# Mutating a nanobody against death-on-curing protein

A tryptophan, the only one in the chain, sat beside the C-terminal arginine of the target, the death-on-curing protein from Micrococcales. The site ran from there across short strands and onto helices, mixing hydrophobic side chains with several more arginines.

Target sequence: MDRVELEDALEALRARGLQVRDVGLLDSALARPVASAFGLPAYGSLALAAAAQTESIVRNHPLFDGNKRTGLYLLAVFLRLNGLRLVAGNDELYEHIVAVARGDVNLDQSASFIADRVEPWR

Starting nanobody: DVQLVESGGGVVQPGGSLRLSCVASGYTEDIEDIGWYRQAPGKEREKVAHILLRDFLIYADSAKGRFTISRDESKNTVYLQMNSLRPEDTAAYYCRAELEFTPLDYWGQGTLVTVSS

Modelled complex:
């Protein structure tokens, strides 16, 4: 499982005109997919790992503004790095991200949403 | 429909440089990802470098540090600057574009790069 690297994310966000407020919170979010405990992966599926990264970005607010948009953007990048692409409409994805940010959708529900909307990226 | 036309391939010596161009035309406004693949004789096609979601650059390990992907939106053109070329870079190079919200993708015809002494 390949994580989004901090320097790559910082470069991309800078190019998009987005300002990172807390680099440590951003790095912590990007590290969630590859987190382990007692030598075992903390997240047992790619979808669960993707949901974890997204949750941390949209709830912990590593940016001054655009945290939801960034959560969606880096979700899509993470999936591509791991051989998948999102196939869903922008409104549907945005509503999901808002629900995650508000706490209306838990991690397992977010992982299920993602898993139902991915295809191989060839 | 989207059409992709590659150019800039040729024969160079090891250590040389080439710049490939991919000109996109047609309904290009929905292109989400665009990038380069290559296929050497007898090998499977492999990813080389891509611009994801208009802004995120990603490179295959074999390309990192030697190749640079870039885009000129005013010309609907994506470039692959290839430096420090090696014989193992010899391949047909293909441009591929993928559209937003659909599994549709488009390929160029390819441009041949030969690296030999």
């Amino acid at each position: 499982m390949d994580r989004v690297e901090l320097e790559d994310a910082l470069e991309a966000l800078r190019a998009r005109g987005l300002q990172v407020r807390d680099v440590g919170l951003l790095d912590s979010a990007l590290a969630r997919p590859v987190a382990s405990a007692f030598g075992l992966p903390a997240y047992g599926s790619l979808a669960l790992a993707a949901a974890a990264q997204t949750e941390s970005i949209v709830r912990n607010h590593p940016l001054f503004d655009g945290n939801k948009r960034t959560g969606l953007y880096l979700l899509a990048v993470f999936l591509r790095l791991n051989g998948l692409r999102l196939v869903a409409g922008n409104d549907e994805l945005y509503e999901h991200i808002v629900a995650v940010a508000r706490g209306d959708v838990n991690l397992d529900q977010s992982a299920s949403f993602i898993a139902d909307r991915v295809e191989p990226w060839r | 429909d989207v059409q992709l036309v590659e150019s800039g391939g040729g024969v160079v010596q090891p250590g040389g440089s080439l710049r490939l161009s991919c000109v996109a035309s047609g309904y290009t406004e929905d292109i989400e990802d665009i990038g380069w693949y290559r296929q050497a004789p007898g090998k499977e096609r492999e990813k080389v470098a891509h611009i994801l979601l208009r802004d995120f650059l990603i490179y295959a390990d074999s390309a990192k540090g030697r190749f640079t992907i870039s885009r000129d939106e005013s010309k609907n053109t994506v470039y692959l600057q290839m430096n420090s070329l090696r014989p193992e870079d010899t391949a047909a190079y293909y441009c591929r574009a993928e559209l937003e919200f659909t599994p549709l993708d488009y390929w160029g015809q390819g441009t041949l790069v030969t690296v030999s002494s």

In the starting model, the binder's CDR2 lay against the helices and reached target W121, CDR1 made salt bridges to target R80, and CDR3 ran along target R85 to N90. All structures and effects on binding here came from computation, not from experiment. Each round mutated the running best, and only mutations that improved on it were carried forward.

1. The first round tried F101L in CDR3, where the phenylalanine had rested on target A88, G89 and N90. Computed binding to the target was essentially unaltered. The leucine only grazed target R85, A88 and N90, suggesting that the ring's packing had contributed little.

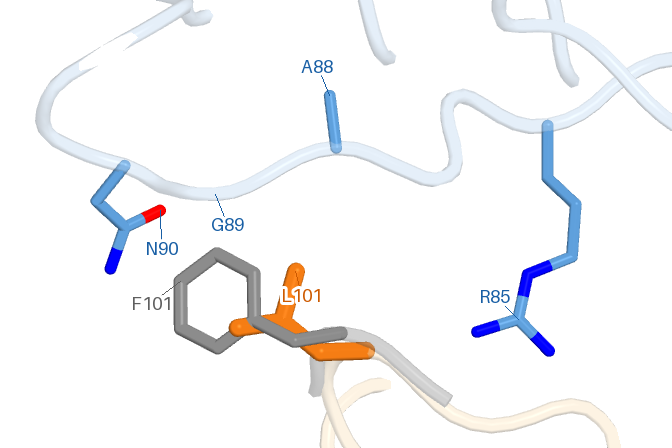
F101L beside target R85, A88, G89 and N90, with the old side chain gray, the new one orange and target residues blue. Here and below, any dashes link polar atoms that lie close in one sampled model; the discussion ignores those that don't recur across predictions.

2. R96K changed a CDR3 arginine that hydrogen-bonded to the backbone of target R122 while sitting near that residue's positive charge. With this mutation, the complex was predicted to be about as stable as before. The lysine made no lasting contact, so the lost bond may have been offset by relief from repulsion.

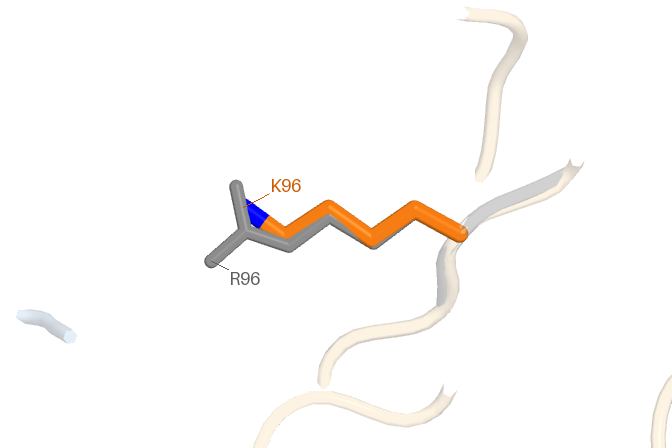
R96K, with the old binder laid onto the new pose and no target residue near enough to draw.

3. F101G removed the CDR3 side chain that lay on target A88, G89 and N90. The glycine form was predicted to perform on a par with the running best. It had no steady contact, and binder L99 lost its backbone hydrogen bond to target R85, so this stretch of loop apparently bore little load.

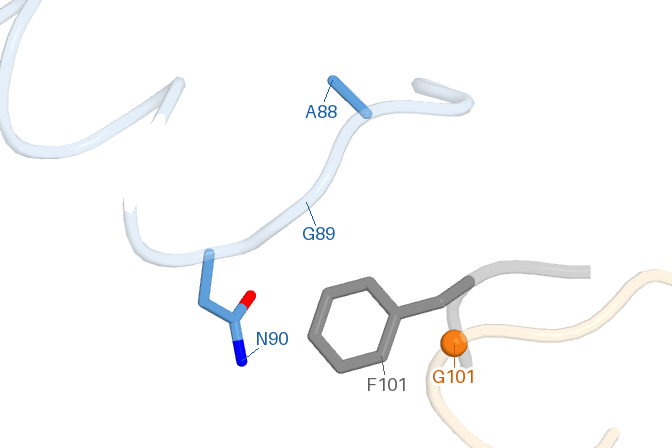
F101G beside target A88, G89 and N90.

4. F56I altered CDR2, where the ring sat among target V4, D8, A12, Y73 and V77 and the backbone hydrogen-bonded to Y73. In the prediction, it made for a worse binder. The variant could not be placed reliably on the target. A shorter, β-branched side chain probably could not cover the same surface as a flat ring.

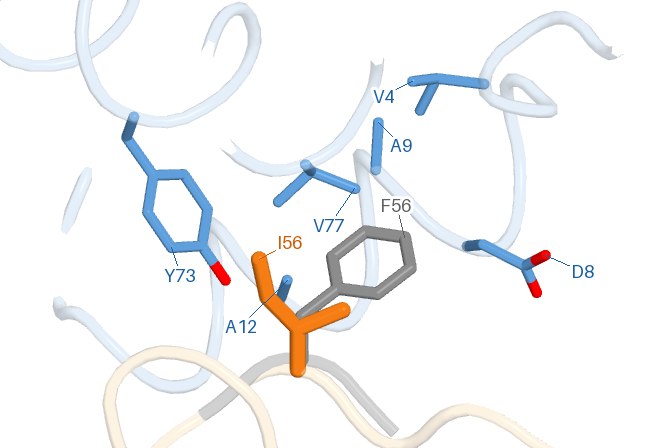
F56I, overlaid on the earlier pose, with target V4, D8, A9, A12, Y73 and V77.

5. F56Y added a hydroxyl to that same ring between the target's helices. Under this mutation, predicted affinity went up, and the variant became the running best. The tyrosine kept target V4, D8, A12 and V77 and the backbone bond to Y73, while binder D55 gained packing on target A12 and A15. Some packing on target Y73, R80 and N90 was lost. The hydroxyl had no evident partner in this model, so the gain may have come from a small reseating of CDR2.

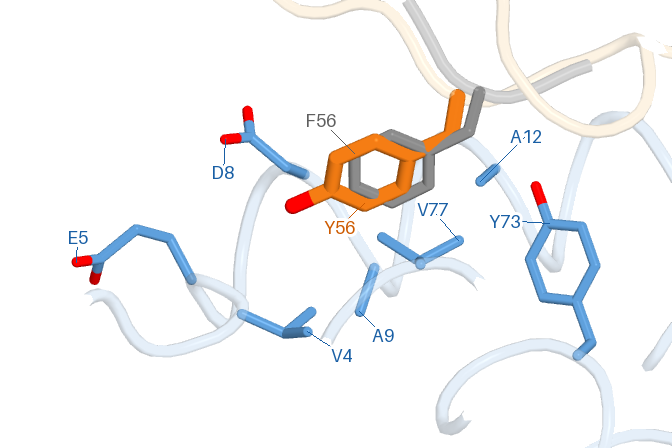
F56Y with target V4, E5, D8, A9, A12, Y73 and V77.

6. L53D and I58L came together in CDR2. L53 had leaned on target Y73 and A76, with its backbone bonded to R16, and I58 had touched target L81 and W121. Computed binding for the pair was far weaker, and no dependable pose emerged. A carboxylate on a hydrophobic surface seemed the likelier cause, although neither mutation was tested alone.

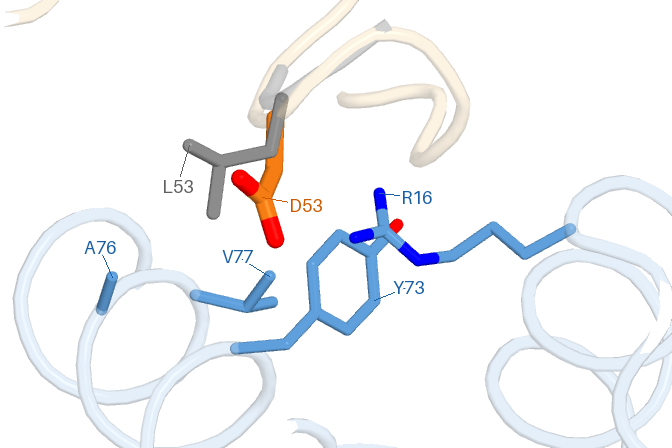
L53D, overlaid on the earlier pose, with target R16, Y73, A76 and V77.

7. Y56L replaced the CDR2 ring lying on target V4, D8, A12 and V77. With leucine there, the complex was predicted to be far less stable, and its geometry was uncertain. Taken with the isoleucine result, this suggested that hydrophobicity alone was insufficient and that the surface favored an aromatic shape.

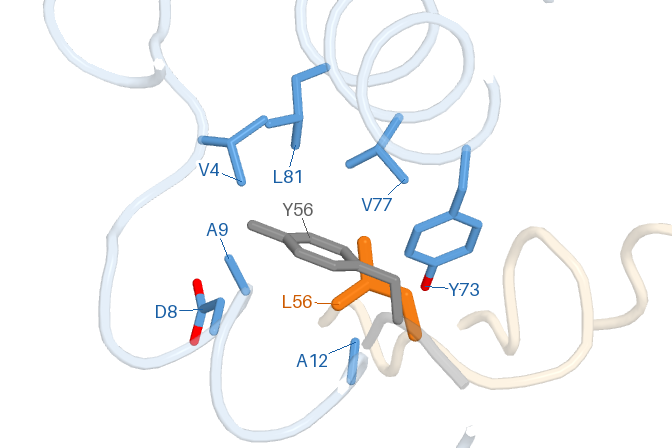
Y56L with target V4, D8, A9, A12, Y73, V77 and L81.

8. This round combined D55G and I58E in CDR2. D55 had packed against target A12, A15 and R16 and formed a salt bridge with R16, while I58 lay on target L81 and W121. This form was predicted to perform far worse than the running best, and it found no settled position. Either the lost bridge or the new charge beside hydrophobic residues could have been responsible, and this round could not separate them.

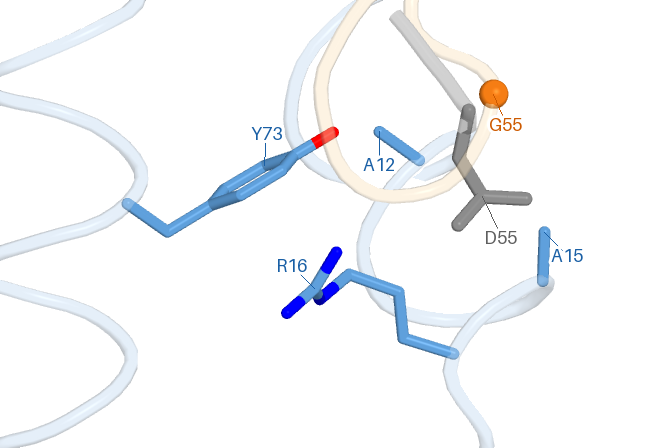
D55G, overlaid on the earlier pose, with target A12, A15, R16 and Y73.

9. P103R replaced a CDR3 proline that only brushed target R85, V87 and E119. It made for a better predicted binder and joined Y56 in the running best. The arginine lay against target R85 and E119 and formed a salt bridge with E119, plausibly the source of the gain. Elsewhere, binder K47 and L53 gained hydrogen bonds to target R122 and Y73, while binder E98 lost a bridge to target R80 and binder T102 its bond to target R85.

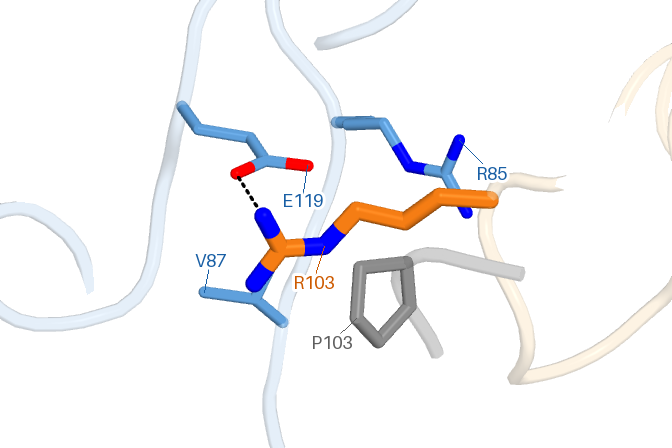
P103R with target R85, V87 and E119.

10. L52G removed the CDR2 side chain that nestled against target R80 and W121. Under this mutation, predicted affinity went down sharply, with no trustworthy pose. The leucine had probably supplied important nonpolar contact with the tryptophan ring and the arginine's aliphatic stem, and glycine may also have loosened the loop.

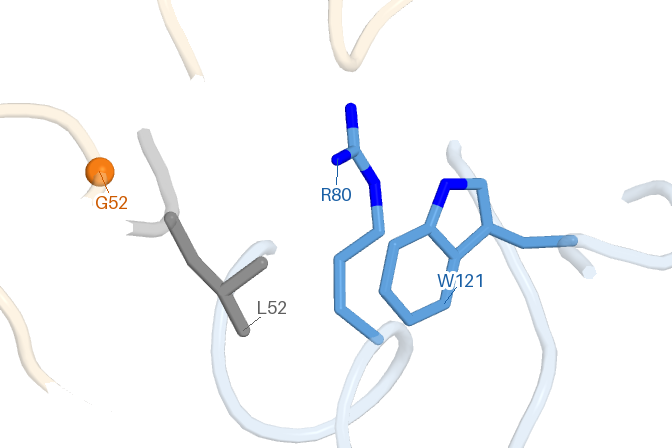
L52G, overlaid on the earlier pose, with target R80 and W121.

11. L53E in CDR2 was paired with R103K in CDR3. L53 had contacted target Y73, A76, V77 and R80, and R103 had touched target R85 and bridged to E119. Computed binding was far weaker. Yet the glutamate kept most of the packing and bridged to R80, and the lysine still bridged to E119, while binder E98 switched its bridge from target R85 to R80. The contacts did not readily explain the drop. Stripping water from E53 may have been costly, but its effect was not isolated.

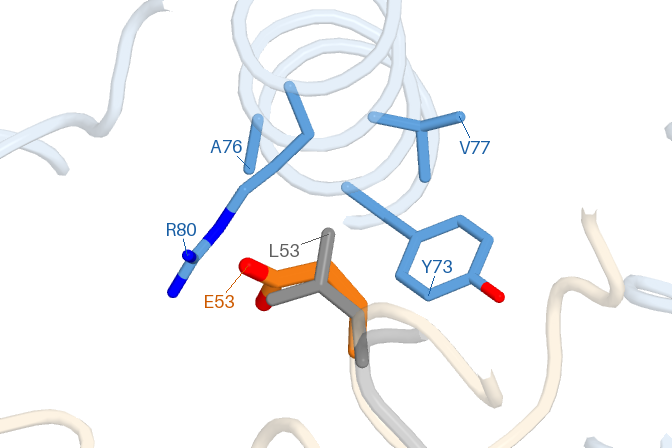
L53E with target Y73, A76, V77 and R80.

12. Y56S and F101H changed an aromatic residue in each of CDR2 and CDR3. Y56 by then covered target V4, D8, A12, V77 and L81 and hydrogen-bonded to the backbone of E5, whereas F101 merely skimmed target N90. With both mutations, the complex was predicted to be much less stable and had no clear arrangement. Position 101 had tolerated other changes, so suspicion fell mainly on the serine.

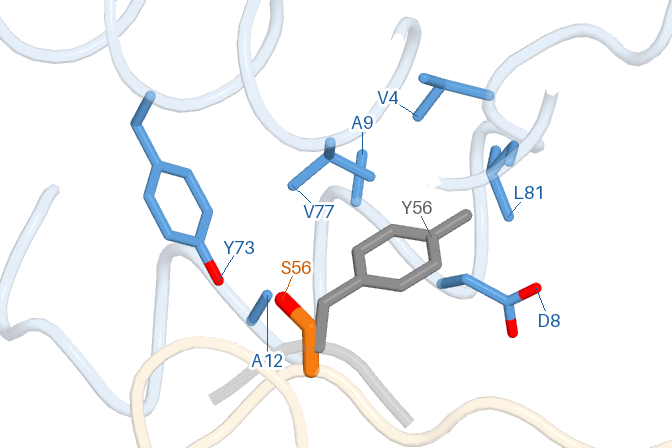
Y56S, overlaid on the earlier pose, with target V4, D8, A9, A12, Y73, V77 and L81.

13. L57F in CDR2 came with E98V in CDR3. L57 had lightly touched target D8 and E11, while E98 bridged to target R85 and hydrogen-bonded to W121. The double mutant was predicted to perform on a par with the running best. F57 grazed D8, and V98 made only glancing contact with R85 and W121. The glutamate's bonds were either dispensable or compensated, perhaps by new contacts from binder D33 to target W121 and binder E100 to target R85.

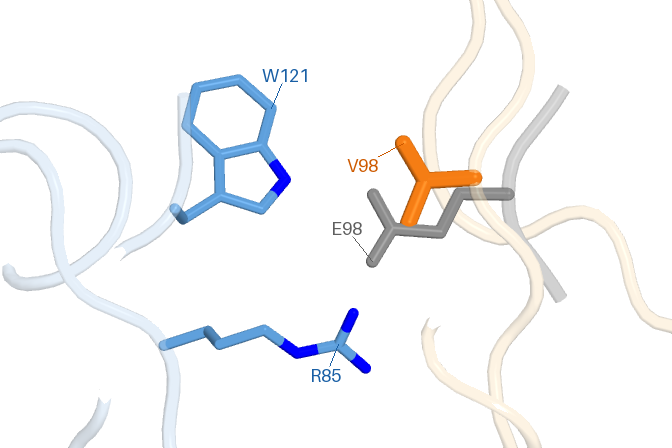
E98V with target R85 and W121.

14. I58P changed the CDR2 isoleucine resting on target L81. It made for a far worse predicted binder, with no well-defined placement. Proline lacks an amide hydrogen and restricts the backbone, so it may have distorted this end of CDR2 as well as giving up the packing.

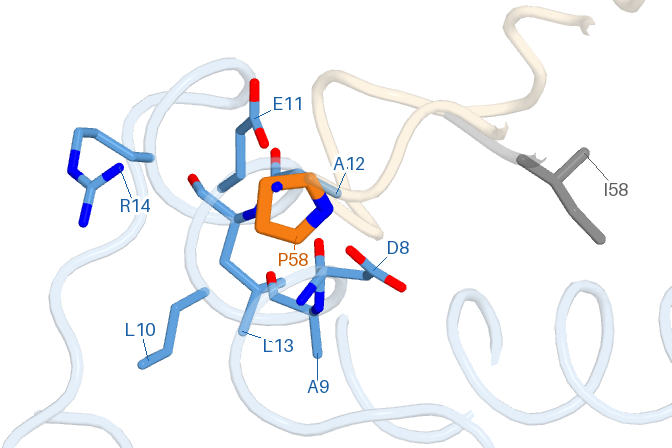
I58P, overlaid on the earlier pose, with target residues D8 through R14.

15. L52P put proline at the CDR2 position facing target R80 and W121. Under this mutation, predicted affinity fell steeply, and the pose was unresolved. Glycine and proline both sacrificed the leucine's reach, which pointed to lost packing, though either could also have upset the loop's shape.

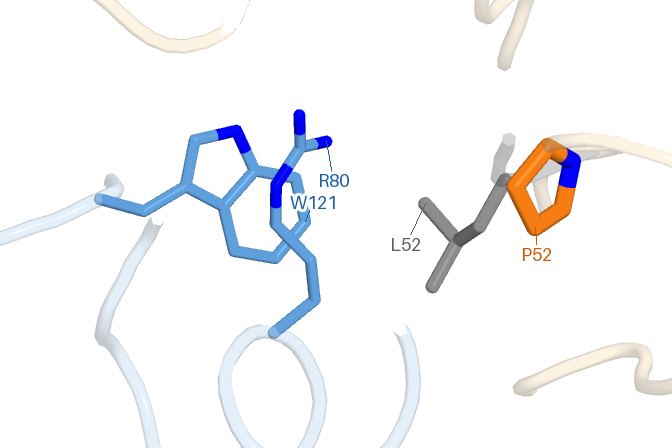
L52P, overlaid on the earlier pose, with target R80 and W121.

16. Y56K replaced the CDR2 tyrosine that lay across target V4, D8, A12, V77 and L81 and bonded to E5 and Y73. Computed binding was far weaker, and the model gave no credible pose. Although target D8 offered a possible charge partner, a slender, charged side chain was apparently no substitute for a ring.

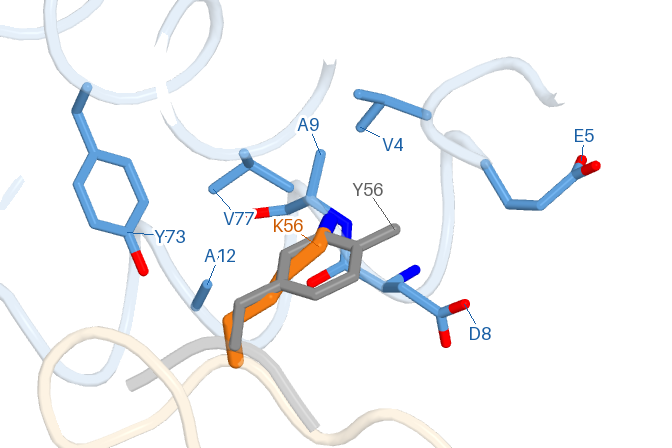
Y56K, overlaid on the earlier pose, with target V4, E5, D8, A9, A12, Y73 and V77.

17. D55G and Y56F changed adjacent CDR2 residues. D55 had touched target A12 and A15 and bridged to R16, and Y56 had covered target V4, D8, A12, V77 and L81. With both mutations, the complex was predicted to be far more stable, and this became the running best. G55 just brushed target A12 and Y73, while F56 kept V4, D8, A12 and V77. Target R80 gained a bridge from binder E98 and lost one from binder E32. These contacts did not account for so large a gain. Since tyrosine had outperformed phenylalanine beside D55, glycine may have let the ring settle better, although D55G was never tried alone. The result also pointed to I58E as the likelier problem in round 8.

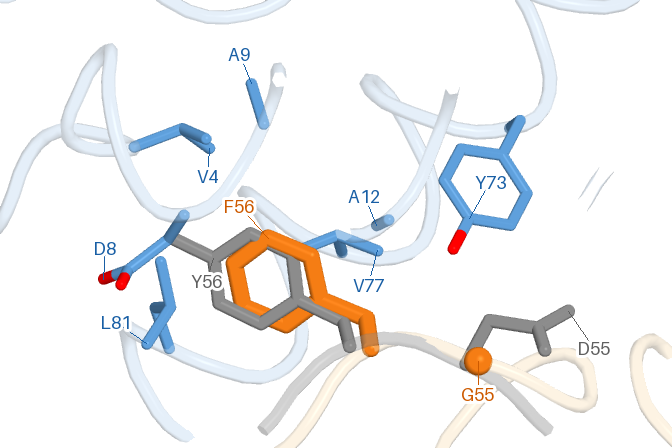
Y56F and D55G with target V4, D8, A9, A12, Y73, V77 and L81.

The design from round 17 was the best overall, predicted to bind far better than the start. Position 56 had returned to phenylalanine, leaving D55G and P103R as the only net mutations.

Final nanobody: DVQLVESGGGVVQPGGSLRLSCVASGYTEDIEDIGWYRQAPGKEREKVAHILLRGFLIYADSAKGRFTISRDESKNTVYLQMNSLRPEDTAAYYCRAELEFTRLDYWGQGTLVTVSS

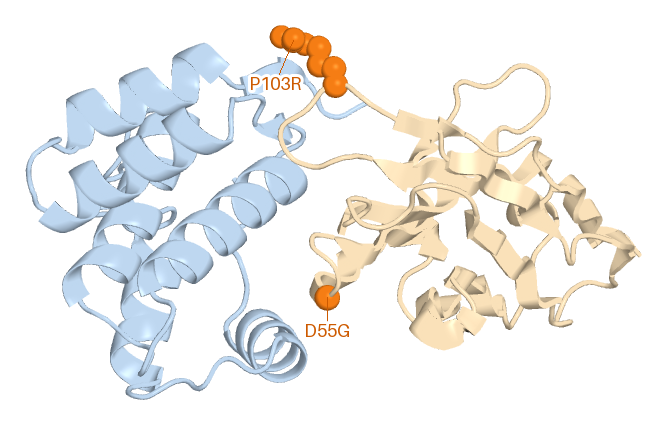
The final complex, with the target pale blue, the binder pale orange and side chains that differ from the start as orange spheres.

Above all, the predictions favored a hydrophobic CDR2. They called for an aromatic ring at binder position 56 over target V4, D8, A12 and V77, best as phenylalanine beside G55. They also favored keeping binder L52 against target R80 and W121, binder L53 against target Y73, and binder I58 against target L81. Around that core, the best model paired opposite charges: binder R103 with target E119, and binder D33, E98 and E100 with target R80. Binder positions 57, 96, 98 and 101 tolerated the changes tried, although F101 packed more extensively in the final model, on target L72, A76, L86 and L93, and was not retested there. The changes to avoid, by these predictions, were a non-aromatic residue at 56, glycine or proline at 52, proline at 58 and, on the evidence of paired mutations only, acidic side chains at 53 or 58.